# Reviewing an antibody Fv against a probable Fe(2+)-trafficking protein

This site on the probable Fe(2+)-trafficking protein from Polaromonas sp. posed a mixed chemical problem. A loop rich in prolines and aromatic rings offered nonpolar surface, while neighbouring helices carried charged and polar groups, which are costly to bury without partners. All structures and binding outcomes here were computed predictions, and none was measured experimentally.

Target sequence: MARMVKCIKLGREAEGLDFPPYPGPLGKRLWEEVSKEAWADWMKQQTMLVNENRLNLADARARQYLARQMEKHFFGDGADAVQGYVPPSA

Starting Fv: VH: QVQLVQSGAEVKKPGASVKVSCKASGYTFTDNEIHWVRQAPGQGLEWIGYIDTKSGKPYYNQKFKNRVTMTRDTSTSTAYMELSRLRSEDTAVYYCAREVYDEEEGVDIFDIWGQGTTLTVSS VL: DIQMTQSPSSLSASVGDRVTITCKASQSPEYAPFPTYNWYQQKPGKAPKLLIYAYSNLASGVPSRFSGSGSGTDFTLTISPVQAEDFATYYCQQDFPGLSTFGAGTKLELK

Predicted structure:
């Protein structure tokens, strides 16, 4: 009965979200590619970002900031993560 | 001009079905989702669901999930909503509305509405 | 389930008055990002018309005597000054992909 997705963050099939979690094309992509489990982890990080930056979510700039962080978290860090672990010396 | 034109009024008996149409013009039909909202006499607005007009995939308010079917025909730029097993409490005006995504605000809005289709369900 | 509590259910006003309509959602959707709040005007026999979206933005062609404000789940619509064409029913909406909920409405009548 549960809708399954190939979760880009977990790297495996897992239960998907019931609806897109965000408006527009980003929300549709998240709905297609991100599991409930991976989304719940993001929600914890989103809460920290809101609190640490004292974001007012009635403000479009705050929502756009979270959208950019969300996009980086799920879709942008893969390439950076591969390149980002280079030990400085033997 | 952007316009949504709905089919005419319907009178049905309990247990029947109704299919309301919503024809779009003045824009590319598959660029925007179509939502359905109803309003019983003297009551407020009630969201029924929407259809992704490009894919044809519908999403329903759980209250209606077992009785509603949303479809579309891209060749005629028309969305449809069918409600089955009608009851007297389904008497309402049924609206279709176009959803657009406002990129600057990061939100969806219902910017254009059809004129409404009156459904009367009575024995 | 999300409940939208809109108040008052009706009010009477004269042209030139300042009126305020309030709306409160019982909660936000569990899987946010945070929802947004919109306001609609509906005249008898007509479809609803968008007035305010995303808390406080005026929709195209809406006069500046309409304003919206709010934060979290508490939101207001203000009309100042009320004009003859503003006598109508007003609805708030909590909107989120896959779920949209409207308030019960506020009928603004000529006193």
């Amino acid at each position: 009965m549960a809708r399954m997705v190939k979760c880009i963050k977990l790297g495996r099939e897992a239960e998907g979200l019931d609806f897109p979690p965000y408006p527009g094309p980003l929300g549709k992509r998240l709905w297609e590619e991100v599991s409930k489990e991976a989304w719940a982890d993001w929600m914890k990080q989103q809460t920290m970002l809101v609190n640490e930056n004292r974001l007012n979510l009635a403000d479009a700039r705050a929502r756009q900031y979270l959208a950019r962080q969300m996009e980086k978290h799920f879709f942008g860090d893969g390439a950076d993560a591969v390149q980002g672990y280079v030990p400085p010396s033997a | 001009q952007v316009q949504l034109v709905q089919s005419g009024a319907e009178v049905k008996k309990p247990g029947a079905s109704v299919k309301v149409s919503c024809k779009a013009s003045g824009y590319t039909f598959t660029d925007n989702e179509i939502h359905w909202v109803r309003q019983a006499p003297g009551q407020g607005l009630e969201w029924i669901g929407y259809i992704d007009t490009k894919s044809g995939k519908p999403y329903y308010n759980q209250k209606f999930k077992n009785r509603v079917t949303m479809t579309r025909d891209t060749s005629t730029s028309t969305a449809y909503m069918e409600l089955s097993r009608l009851r007297s409490e389904d008497t309402a005006v049924y609206y279709c509305a176009r959803e657009v995504y406002d990129e600057e605000e990061g939100v969806d809005i219902f910017d254009i509405w059809g004129q409404g289709t009156t459904l009367t369900v009575s024995s | 389930d999300i409940q939208m509590t809109q108040s008052p259910s009706s009010l009477s006003a004269s042209v030139g008055d300042r009126v305020t309509i309030t709306c409160k959602a019982s909660q936000s959707p569990e899987y946010a990002p945070f929802p947004t709040y919109n306001w609609y005007q509906q005249k008898p026999g007509k479809a609803p018309k968008l007035l305010i979206y995303a808390y406080s933005n005026l929709a195209s062609g809406v006069p500046s005597r309409f304003s919206g404000s709010g934060s979290g789940t508490d939101f207001t619509l203000t009309i100042s000054p009320v004009q003859a064409e503003d006598f109508a029913t007003y609805y708030c909406q909590q909107d989120f992909p896959g779920l949209s909920t409207f308030g019960a409405g506020t009928k603004l009548e000529l006193k």

Residues are numbered sequentially along each chain, not by an antibody scheme. Each design was made from the best so far, called the reference, and compared with it.

## 1. Heavy-chain Ser55→Arg, Glu105→Gln and Gly106→Val

Heavy-chain Ser55 in CDR-H2 had no steady contact. In CDR-H3, Glu105 formed a salt bridge and backbone hydrogen bond with target Arg63, while Gly106 grazed target Tyr22, Pro23 and Gln64. Predicted affinity was far higher, and this design became the reference.

The arginine paired with target Glu32, despite lying near positive Lys28. The glutamine hydrogen-bonded to target Arg63, and the valine packed against target Tyr22, Arg63 and Gln64. Added packing and charge pairing plausibly helped, but no mutation was isolated.

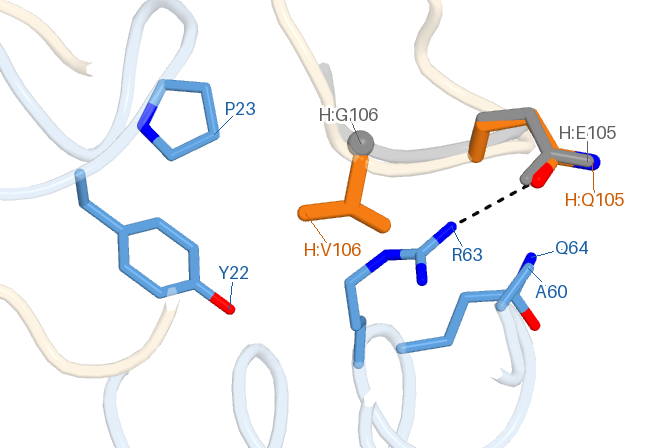
Heavy-chain Gly106→Val and Glu105→Gln near target Tyr22, Arg63 and Gln64, with old side chains gray, new ones orange and target residues blue. Each close-up shows one of several predicted models, with close polar atoms joined by dashes; the text counts only contacts that most of the models share.

## 2. Light-chain Phe34→Val

This CDR-L1 phenylalanine lay against target Tyr22, Leu57, Arg63 and Leu66. Predicted affinity was essentially unchanged, so the reference stayed. Valine reached only target Leu57, but new heavy-chain contacts with target Asp18, Pro88 and Ala90 may have compensated.

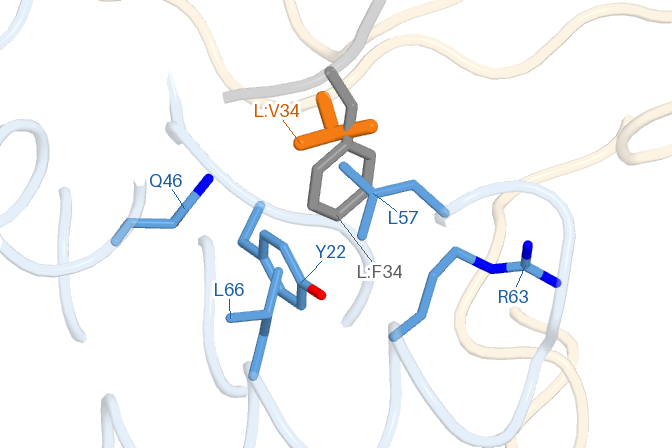
Light-chain Phe34→Val beside target Tyr22, Leu57, Arg63 and Leu66.

## 3. Heavy-chain Lys57→Arg and Val106→Leu

The CDR-H2 lysine rested on target Trp31, and the valine on target Tyr22, Arg63 and Gln64. Predicted binding was similar, and neither mutation was kept. Arginine retained the tryptophan contact but approached target Arg3, a like charge. Leucine still met target Arg63 and Gln64, suggesting that both replacements filled much the same roles.

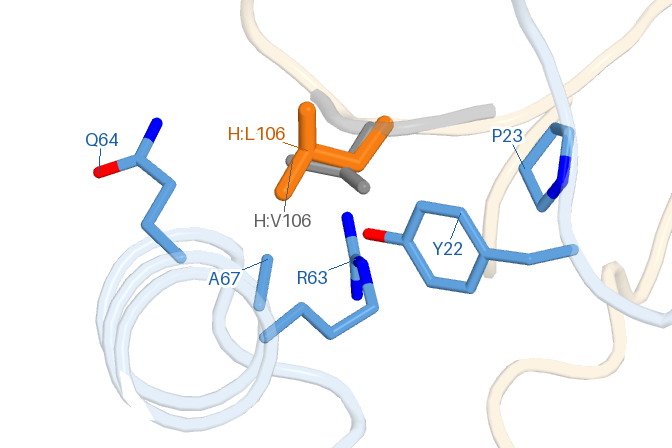
Heavy-chain Val106→Leu among target Tyr22, Arg63 and Gln64.

## 4. Heavy-chain Lys57→Arg and Val106→Gly, light-chain Tyr31→Gly

The lysine and valine began with the contacts just described. Light-chain Tyr31 in CDR-L1 touched target Phe19 and made a backbone hydrogen bond to Trp39. The combination was predicted to impair binding greatly and was discarded.

Arginine behaved as before, while both glycines only brushed the target. Lost packing and greater loop flexibility were likely causes, though the two glycines' effects could not be separated.

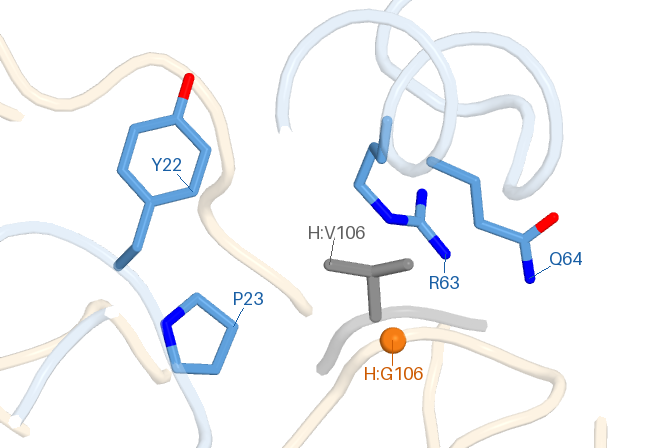
Heavy-chain Val106→Gly with target Tyr22, Pro23, Arg63 and Gln64.

## 5. Heavy-chain Arg55→Ser, light-chain Glu30→Lys

The arginine paired with target Glu32 near Lys28, and the CDR-L1 glutamate scarcely reached target Met43. Predicted affinity was probably lower, and the reference stood. Neither replacement found a steady partner. The lost salt bridge may have mattered, but so may the light-chain charge reversal.

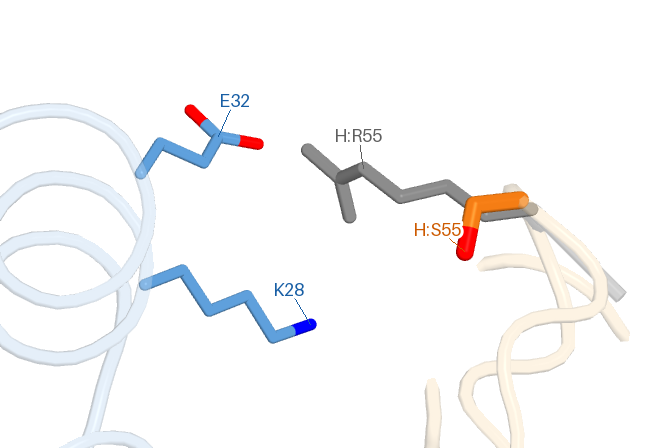
Heavy-chain Arg55→Ser opposite target Lys28 and Glu32.

## 6. Heavy-chain Glu33→Asp and Lys57→Arg

The CDR-H1 glutamate formed a salt bridge with target Lys28, and the lysine lay on target Trp31. The pair was predicted to improve binding slightly, giving a new reference. Both interactions survived, with the arginine again near target Arg3. The contacts did not explain the gain.

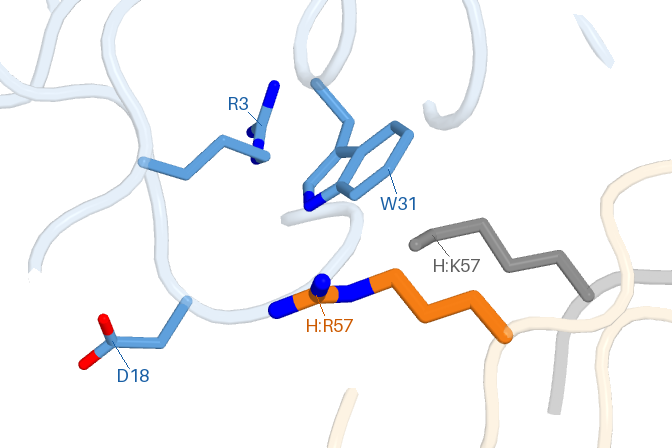
Heavy-chain Lys57→Arg near target Arg3, Asp18 and Trp31.

## 7. Light-chain Tyr31→Glu

In this reference, the tyrosine made a backbone hydrogen bond to target Gln46. Predicted affinity held level, and the mutation was not carried forward. Glutamate touched target Phe19 and made a backbone hydrogen bond to Trp39, although it sat near negative Asp18. The aromatic ring therefore appeared dispensable.

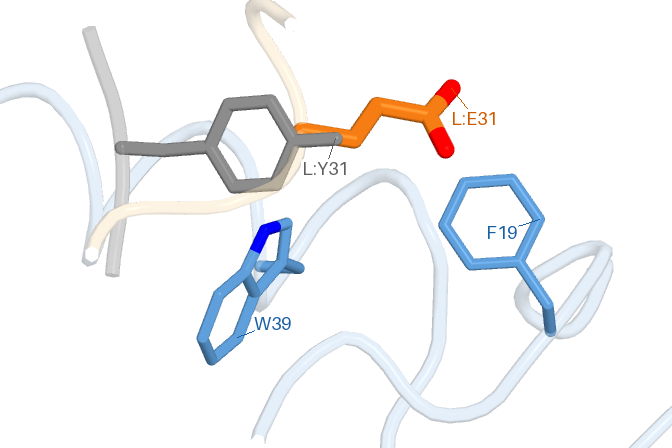
Light-chain Tyr31→Glu beside target Phe19 and Trp39, with the old binder laid onto the new pose.

## 8. Heavy-chain Arg57→His

The arginine packed against target Trp31, close to Arg3. Predicted affinity was slightly higher, and this design became the reference. Histidine kept the tryptophan contact without the like-charge encounter. Its mostly neutral ring may have suited this spot better than a positive side chain.

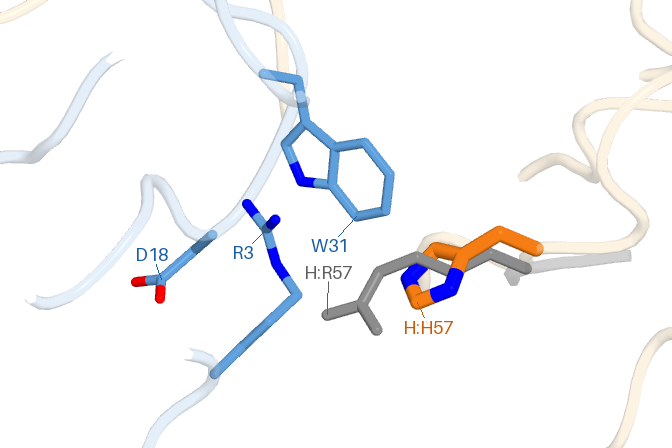
Heavy-chain Arg57→His with target Arg3, Asp18 and Trp31.

## 9. Heavy-chain Asp33→Trp and His57→Ala

The aspartate paired with target Lys28, and the histidine touched target Trp31. Predicted binding hardly moved, leaving the reference in place.

Alanine made no steady contact, and target Lys28 lost its salt bridges to heavy-chain positions 33 and 52. The new tryptophan lay against target Pro20 and Lys28, and the light chain gained packing, perhaps offsetting those losses.

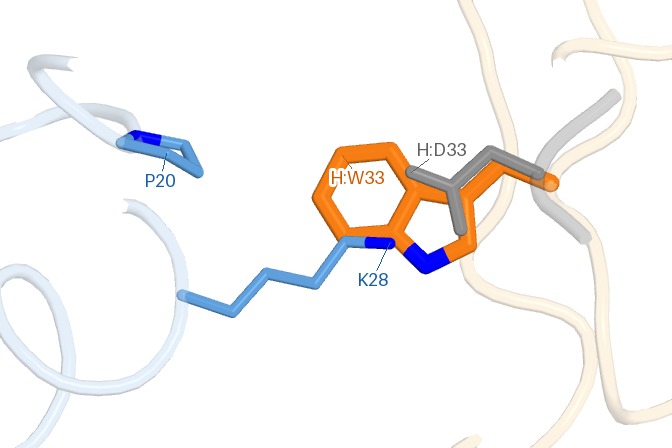
Heavy-chain Asp33→Trp beside target Pro20 and Lys28.

## 10. Heavy-chain His57→Thr and Glu104→Val

The histidine contacted target Trp31, while the CDR-H3 glutamate made a backbone hydrogen bond to target Gln64. Predicted affinity was comparable, and the reference was retained. Both contacts persisted, probably because threonine could still reach the ring and the backbone bond needed no particular side chain.

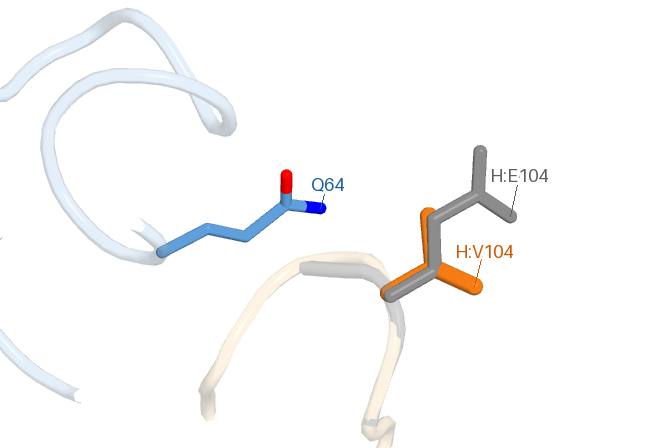
Heavy-chain Glu104→Val next to target Gln64.

## 11. Heavy-chain Asp108→Ile, light-chain Phe34→Tyr and Pro97→Gln

The CDR-H3 aspartate touched target Pro23 and hydrogen-bonded to the Gly24 backbone. The phenylalanine met target Tyr22, Leu57, Arg63 and Leu66, and the CDR-L3 proline met target Phe19, Pro21 and Tyr22. Predicted affinity was far lower, and the design was dropped.

Isoleucine kept the packing but could not make the hydrogen bond. Tyrosine shifted onto target Val50 and Leu57, and glutamine retained only target Pro21. All three lost interactions with the proline-rich loop, a plausible shared cause.

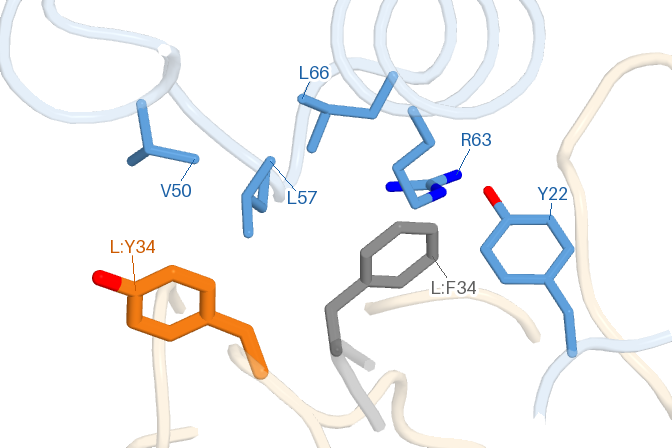
Light-chain Phe34→Tyr among target Tyr22, Val50, Leu57, Arg63 and Leu66.

## 12. Heavy-chain Arg55→Lys, light-chain Ala32→Leu and Phe34→Leu

The arginine engaged target Lys28 and Glu32, the CDR-L1 alanine grazed target Met43, and the phenylalanine occupied its patch around target Tyr22. No clear change in binding was predicted, so the reference remained.

Lysine preserved the salt bridge. Light-chain Leu32 made only glancing contact, while light-chain Leu34 packed against target Tyr22, Pro23 and Arg63. Similar chemistry apparently sufficed.

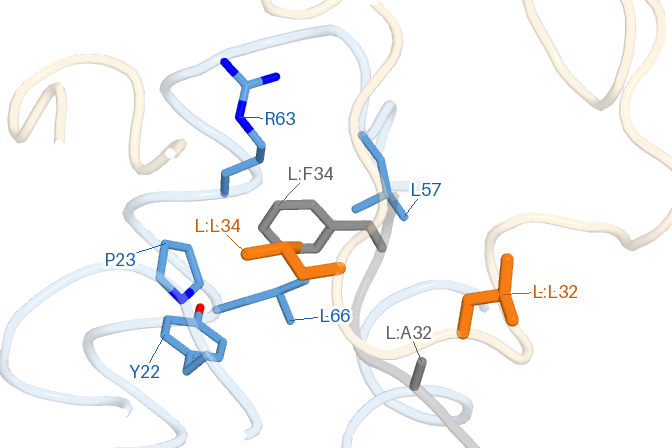
Light-chain Phe34→Leu and Ala32→Leu with target Tyr22, Pro23, Leu57 and Arg63.

## 13. Heavy-chain Arg55→Asn and Val106→Gln

The arginine bridged to target Glu32, and the valine sat against target Tyr22, Arg63 and Gln64. Predicted affinity was about the same, and neither mutation was adopted.

Asparagine had no steady contact, whereas glutamine kept the valine's partners and added a hydrogen bond to target Tyr22. Either that compensated or the salt bridge had contributed little.

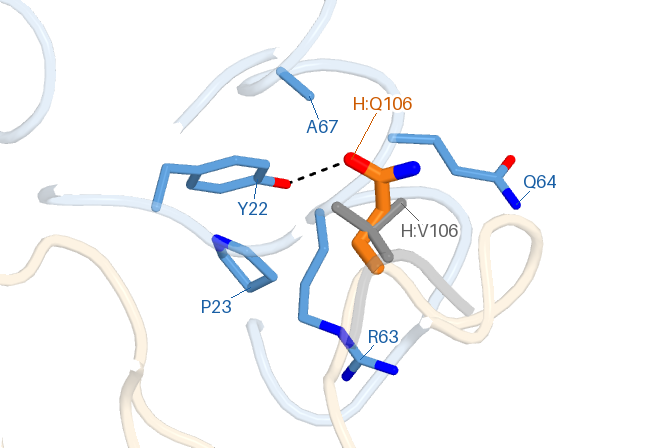
Heavy-chain Val106→Gln near target Tyr22, Arg63 and Gln64.

## 14. Heavy-chain Glu104→Gly, light-chain Tyr31→Glu and Tyr55→Leu

Heavy-chain Glu104 and light-chain Tyr31 made backbone hydrogen bonds to target Gln64 and Trp39, respectively. Light-chain Tyr55 in CDR-L2 touched target Ala58. Predicted binding was little changed, and the reference held.

Glycine kept its backbone bond, the new glutamate lacked a steady partner, and leucine only skimmed target Ala58. The original side chains may have contributed little, though contacts also rearranged elsewhere.

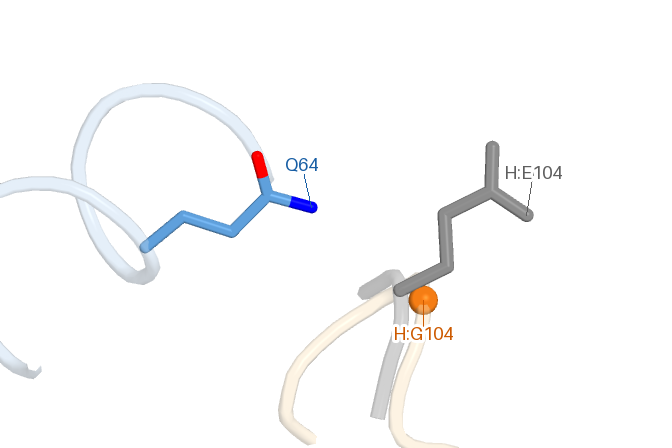
Heavy-chain Glu104→Gly beside target Gln64.

## What the predictions favored

Design 8 was best overall, with far higher predicted affinity than the start. It carried heavy-chain Glu33→Asp, Ser55→Arg, Lys57→His, Glu105→Gln and Gly106→Val, and its interface was modelled confidently.

Final Fv: VH: QVQLVQSGAEVKKPGASVKVSCKASGYTFTDNDIHWVRQAPGQGLEWIGYIDTKRGHPYYNQKFKNRVTMTRDTSTSTAYMELSRLRSEDTAVYYCAREVYDEEQVVDIFDIWGQGTTLTVSS VL: DIQMTQSPSSLSASVGDRVTITCKASQSPEYAPFPTYNWYQQKPGKAPKLLIYAYSNLASGVPSRFSGSGSGTDFTLTISPVQAEDFATYYCQQDFPGLSTFGAGTKLELK

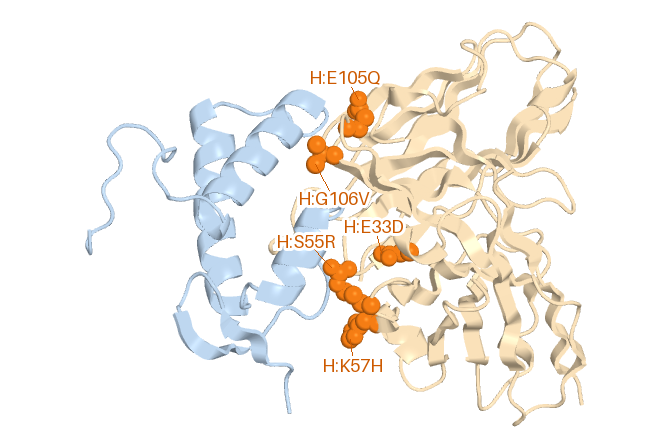
The final complex, with the target pale blue, the binder pale orange and mutated side chains as orange spheres.

The predictions favored close coverage of the target loop from Phe19 to Gly24, supplied by heavy-chain Tyr59, Tyr101 and hydrogen-bonding Asp108, together with light-chain Pro97. None of these was mutated alone. They also favored a side chain at heavy-chain 106 able to pack against target Arg63 and Gln64 (valine, leucine or glutamine), and accepted nonpolar phenylalanine, leucine or valine at light-chain 34.

Around this core, the best design placed heavy-chain Asp33 and Asp52 against target Lys28, heavy-chain Arg55 against target Glu32, and heavy-chain Gln105 against target Arg63, although the salt bridges appeared replaceable. A largely uncharged residue at heavy-chain 57 seemed mildly preferable, and heavy-chain 104 was permissive.

The changes to avoid, by prediction, came in combinations: glycines at both heavy-chain 106 and light-chain 31, or substitutions that together stripped hydrogen bonding and packing from the target's proline-rich loop.